Shaping a helical minibinder against a PTS EIIA domain

The surface covered by this binder is a patch of β-strands bordered by loops and short helices, where nonpolar side chains lie beside histidines and charged residues. It belongs to a PTS EIIA type-1 domain-containing protein from Mycoplasmatota. The binder has 73 residues and meets the patch with two helices.

Target sequence: MLLSFKKPIEGTYLDITHAKDDVFSQKLLGPGFVVKPINPQIVSPIYGKIKMIYPTHHAIAISNDEVDILIHVGLNETLRNPSYFKLHVSLHDEVKQGDLLLELLIKDLELKEQDLSTPVVFVQKKDFKILETNHDILTLDIKD

Starting binder: MSREEKIKELKEILKVIFKRMAPVERVLNGTAAEMMRYGDTEELEEAWDEASRAMLALLKAQVQVESEIKKLQ

Folding the sequences together gives this model.
């Protein structure tokens, strides 16, 4: 199916297989991207609803009728403190593509030399292809 | 025990706490994926809640140990 997908994070996008964490790189949660962020803002890639917010605030799932997208900030357990994140949404909130979800408190993270690599995963999907790129909006073909 | 030796002992405790966070994270990730696939059953909601409480307990312990290190510096 076709999906309009806004890049949720400014940064370098690689296929999820490049993630330095086997759960993500082996696509055990699904296909997607790993992003090296250059900006602290994380926005919604789709219109949908906030399905899950992890207790440590480092990961959020956004869902609609067609997809579930998990955004998981960092691959290192030292990023598992809510004080490193500012939430702009609550569980079950409806969001539009581009709405601010989460903000990294970069200054605190720089002092700890954190790996900020961020998986962005199409949960339980088999694959995807990029059909078109228009600035930060991608047209994706998502495979079940 | 010297101040420096106490700080070193507290830092070793922090390493244990971080090491315990990893398997709890794996449970959170797996449970989240199952809830998205199968829906929010009572069993999955309980598993999520238990893993969430475990993670928050580890975070509380981390903050407490970090506070003790700060007092010694």
């Amino acid at each position: 199916m076709l999906l309009s997908f806004k890049k949720p994070i400014e940064g370098t996008y690689l296929d999820i297989t490049h993630a330095k964490d086997d759960v993500f790189s082996q696509k055990l949660l699904g296909p997607g991207f790993v992003v090296k962020p250059i900006n602290p803002q994380i926005v919604s890639p789709i219109y949908g609803k906030i399905k899950m917010i992890y207790p440590t605030h480092h990961a959020i799932a956004i869902s609609n009728d067609e997809v579930d997208i998990l955004i998981h900030v960092g691959l290192n357990e030292t990023l598992r403190n809510p004080s490193y994140f500012k939430l702009h949404v609550s569980l079950h909130d409806e969001v539009k593509q581009g709405d601010l979800l989460l903000e990294l408190l970069i200054k605190d993270l720089e002092l700890k030399e954190q790996d900020l690599s961020t998986p962005v995963v199409f949960v339980q999907k088999k694959d995807f292809k990029i059909l078109e790129t228009n600035h930060d909006i991608l047209t994706l073909d998502i495979k079940d | 025990m010297s101040r420096e030796e106490k700080i070193k002992e507290l830092k070793e405790i922090l390493k244990v706490i971080f090491k315990r966070m990893a398997p709890v994270e794996r449970v959170l990730n797996g449970t989240a994926a199952e809830m998205m696939r199968y829906g929010d059953t009572e069993e999955l909601e309980e598993a999520w809640d238990e893993a969430s409480r475990a993670m928050l307990a580890l975070l509380k312990a981390q903050v407490q140990v970090e506070s003790e290190i700060k007092k010694l510096q």

All structures and binding effects described here are computed, not measured. Each variant is made from the incumbent, the best design so far, and its replacements are kept only if it improves on that design. Replacements are always in the binder.

(1) F18L changes a helix 1 residue that rests on target T78. Its predicted effect is to reduce binding. No reliable bound structure emerges, but leucine may be too small to cover the surface that the ring reaches.

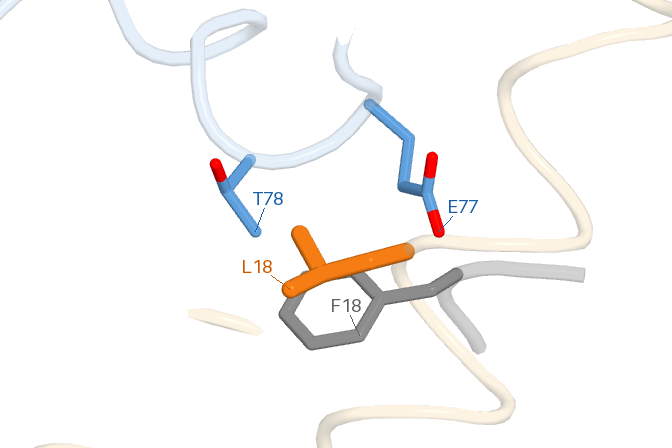
F18L beside target E77 and T78, with the old side chain in gray, the new one in orange and target residues in blue. Each close-up shows one of several predicted models, with close polar atoms joined by dashes; some don't hold up in repeat predictions, and the text doesn't count them.

(2) L28T alters the helix 1 leucine lying against target Y54 and P55. Predicted affinity stands below that of the incumbent. The variant's placement is uncertain; presumably the shorter, more polar threonine is a poorer partner for these two rings.

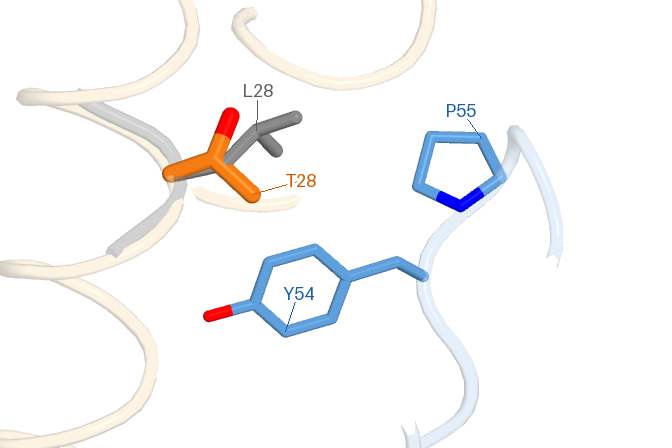
L28T with target Y54 and P55.

(3) L59R puts a charge on helix 2, where leucine meets target N81 and P82. This variant is computed to bind less strongly than the incumbent. Its contacts are unresolved, though a long, charged side chain may fit badly against the proline.

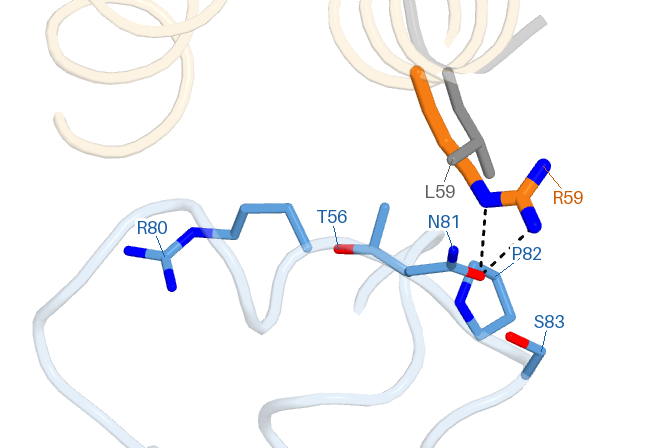
L59R near target R80, N81 and P82.

(4) F18Y adds a hydroxyl to the ring touching target T78, while M36Q changes a helix 1 methionine touching target M52, A61, D68 and V123. Modelled binding is greatly diminished, and no dependable complex is found. Both replacements add polarity at packing sites, and either could be responsible.

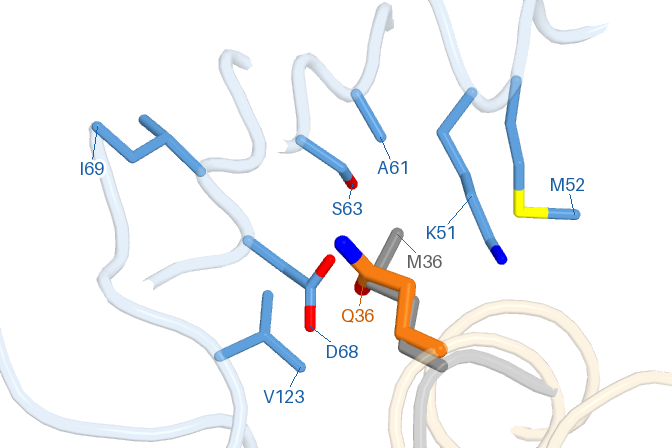
M36Q, laid onto the earlier design's pose, with target M52, A61, D68 and V123.

(5) A33V enlarges a helix 1 residue that grazes target L29, V123 and Q124, and Q62S shortens a helix 2 residue that grazes target N81. Given both, the binder is expected to bind better, and it becomes the incumbent. V33 settles against target V123 and Q124, while S62 has no lasting contact. The added packing is a plausible cause, although the two replacements are not separated here.

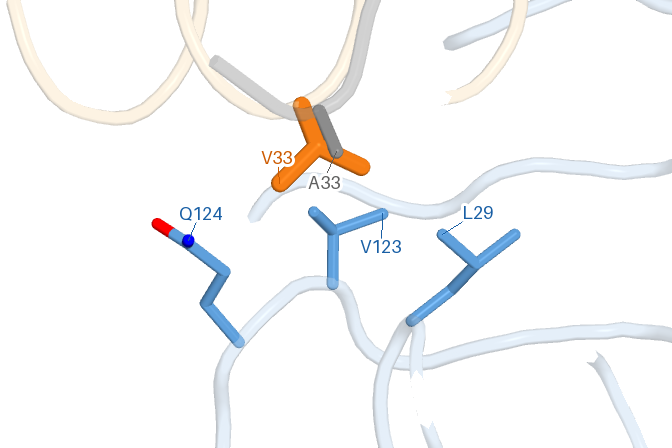
A33V with target L29, V123 and Q124.

(6) M55F introduces a ring on helix 2, where the incumbent's methionine lies on target P55. The predicted hold on the target loosens sharply. No clear binding geometry remains, perhaps because a rigid ring cannot follow the target loop as methionine does.

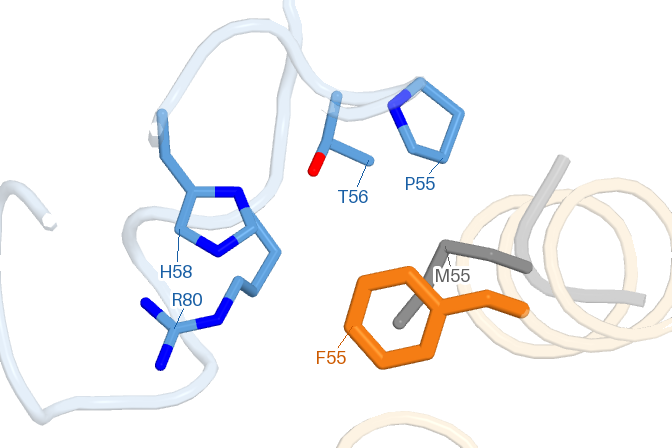
M55F near target P55, T56, H58 and R80.

(7) W48S removes the helix 2 indole that covers target M52 and Y54. The computed result is a large loss of binding, with no settled pose. Serine probably leaves much of this hydrophobic surface uncovered.

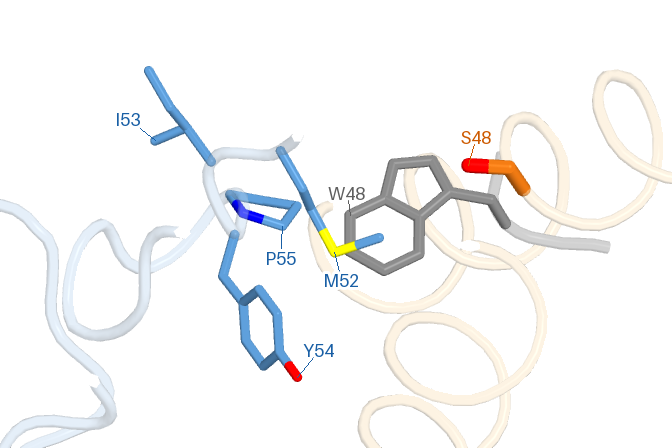
W48S with target M52, I53, Y54 and P55.

(8) E25G and A32V both fall in helix 1. E25 hydrogen-bonds to target H58 and H72 and forms a salt bridge with target R80, while A32 touches target M52. Predicted affinity stands far below the incumbent's, and the variant cannot be placed reliably. Glycine removes the carboxylate and may destabilize the helix, but valine's share in the loss is unknown.

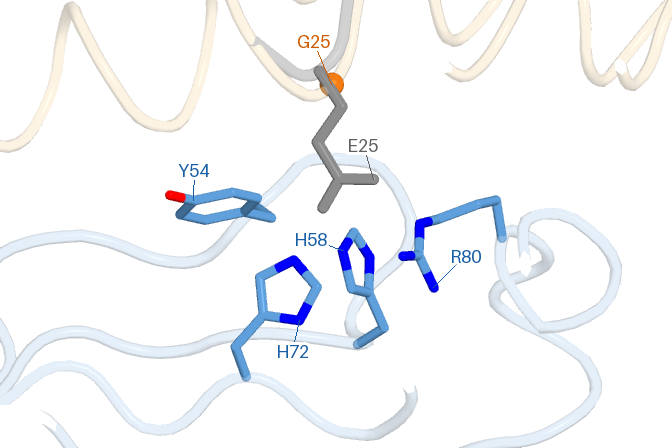
E25G with target Y54, H58, H72 and R80.

(9) A32L, made alone, lengthens the alanine resting on target M52. This variant is predicted to bind more strongly than the incumbent and takes its place. L32 reaches target M52, Y54, A61 and L70, apparently filling a hydrophobic hollow over the strands. That seems to outweigh the packing lost between binder V33 and target V123, and between binder R37 and target Q124.

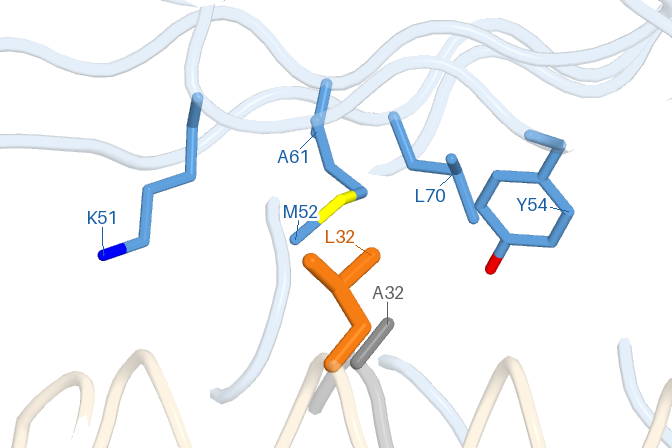
A32L among target M52, Y54, A61 and L70.

(10) A54E places an acid at a helix 2 position with no persistent target contact. Computed binding is diminished. The glutamate makes no lasting contact either, so the contacts do not explain the result.

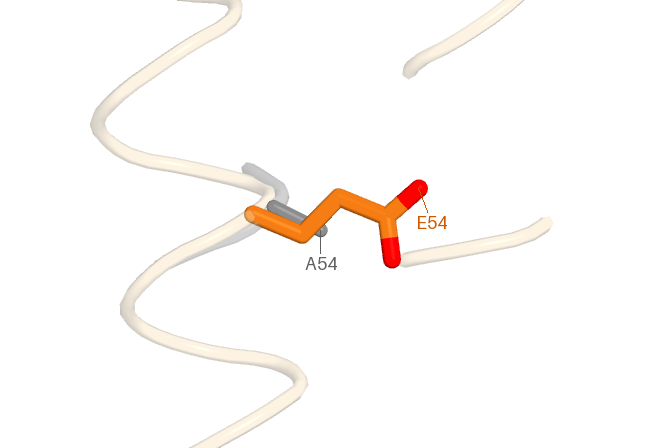
A54E, with no target residue close enough to be drawn.

(11) L28I reshapes the side chain on target Y54 and P55, and R37A trims a helix 1 arginine that only brushes target Q124. Given this pair, the binder is expected to bind worse. I28 keeps both partners, and A37 makes a backbone hydrogen bond to target Q124. Isoleucine's branch near the backbone may fit less well, but the missing arginine could also matter.

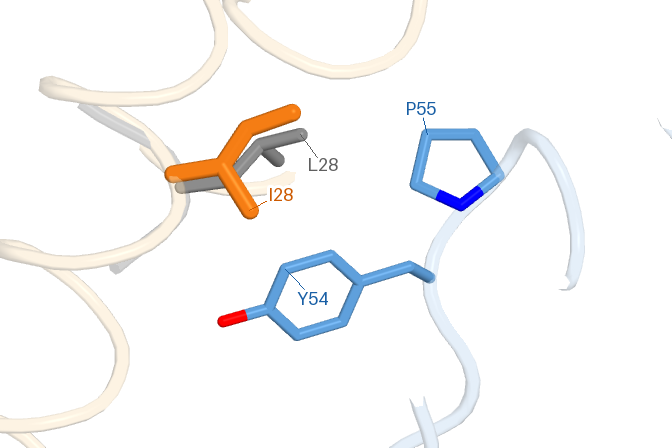
L28I with target Y54 and P55.

(12) L32F enlarges the leucine seated among target M52, Y54, A61 and L70. The modelled hold loosens greatly. F32 gains target V123 but loses Y54, and binder F18 comes off target T78. The ring is probably too bulky for the hollow and shifts the helix.

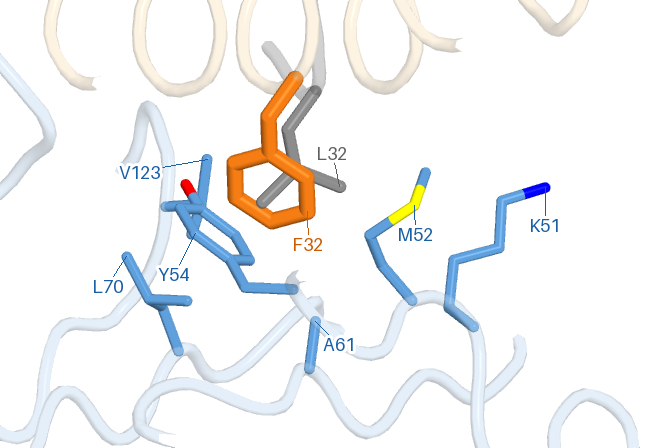
L32F among target M52, Y54, A61, L70 and V123.

(13) L28Y sets an aromatic ring where leucine meets target Y54 and P55. Its predicted effect is a steep drop in binding, and no trustworthy complex results. Taken with the threonine and isoleucine variants, this suggests a site that selects for leucine's shape as well as its nonpolar character.

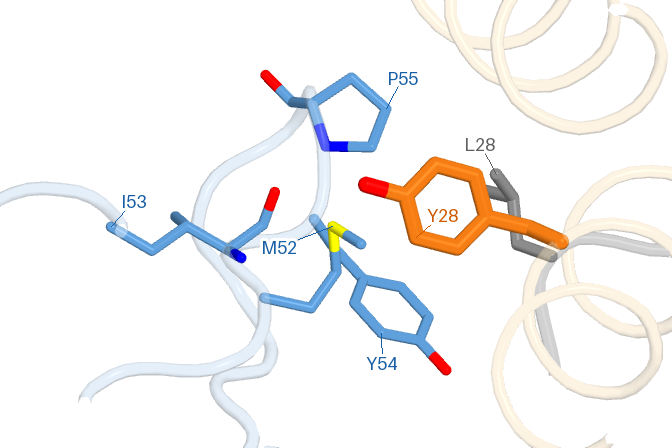
L28Y, laid onto the earlier design's pose, with target M52, I53, Y54 and P55.

(14) M36L changes the methionine that now contacts target D68 and V123. Predicted affinity stands far above the incumbent's, and the replacement is kept. L36 retains both partners and adds target K51, while binder F18 gains target E77. The less flexible leucine may pay a smaller price for being fixed in place, and may seat the helix better.

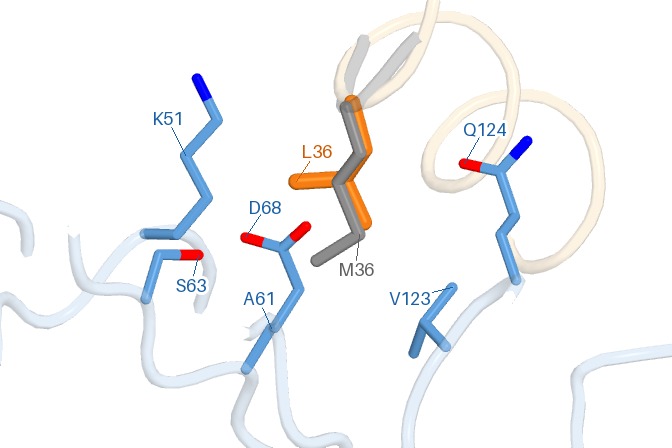
M36L near target K51, D68 and V123.

(15) F18S removes the ring lying on target E77 and T78, and V33I extends the valine on target Q124. The variant is computed to bind less strongly than the incumbent. I33 adds target L29, but S18 scarcely reaches target E77, and binder M21 loses that residue. Loss of the ring is a likely cause, though this variant does not isolate it.

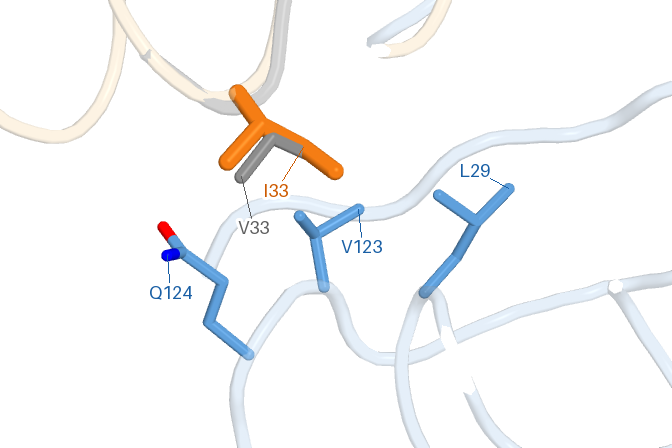
V33I with target L29, V123 and Q124.

(16) F18L and V33A shrink the same two residues, which touch target E77 and T78 and target Q124, respectively. Predicted binding is diminished. L18 only skims its two partners, and A33 makes a backbone hydrogen bond to target Q124. Thinner packing at position 18 would agree with variant 1, but both replacements may contribute.

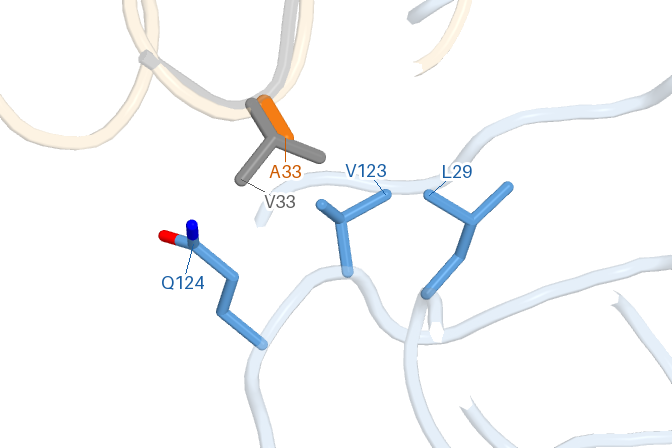
V33A with target L29, V123 and Q124.

(17) N29H changes a helix 1 asparagine that touches target L29 and hydrogen-bonds to target Y54. The predicted hold tightens, and the variant becomes the incumbent. H29 preserves both interactions and also lies against Y54. The imidazole probably helps by adding a flat packing surface while still forming the hydrogen bond.

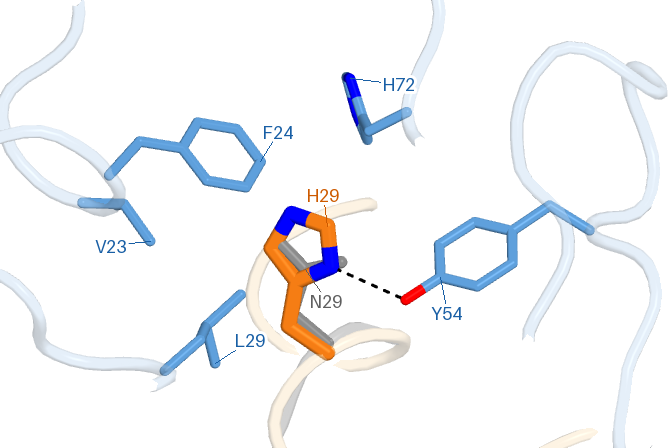
N29H near target V23, F24, L29, Y54 and H72.

Variant 17 is the best design overall. It carries N29H, A32L, A33V, M36L and Q62S, and is predicted to bind far better than the starting binder.

Final binder: MSREEKIKELKEILKVIFKRMAPVERVLHGTLVEMLRYGDTEELEEAWDEASRAMLALLKASVQVESEIKKLQ

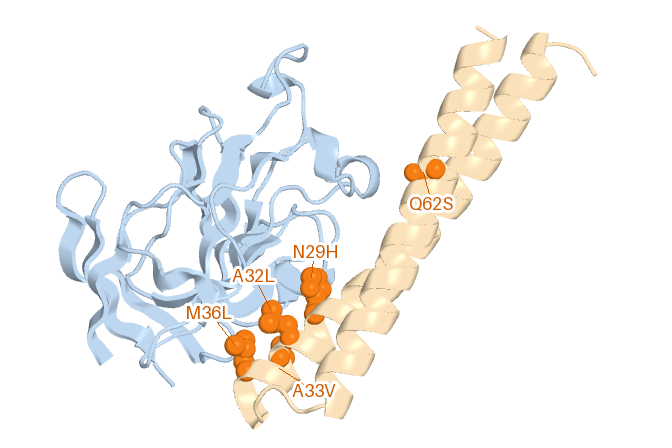
The whole final complex, with the target in pale blue, the binder in pale orange and side chains that differ from the start as orange spheres.

The predictions favor a closely fitted hydrophobic center. Binder L28 lies on target Y54 and P55, L32 on target M52, Y54 and A61, and L36 on target K51, D68 and V123. The large ring of W48 covers target M52 and Y54, and flexible M55 meets target P55. Farther out, they favor phenylalanine at binder position 18, against target E77 and T78, and leucine at 59, against target N81 and P82. Valine at 33 appears suitable, although that position is only ever changed together with another.

Polar side chains in the favored design have specific partners. Binder E25 engages target H58, H72 and R80, binder H29 both touches and hydrogen-bonds to target Y54, and binder D40, never varied, forms a salt bridge with target K51.

The predictions argue against the aromatic replacements tried at binder positions 28, 32 and 55, against smaller side chains at 18, 28 and 48, and against arginine at 59 or glutamate at 54. Modelled binding improves when a side chain adds packing within the space available, and falls when that side chain appears too large or too small for its site.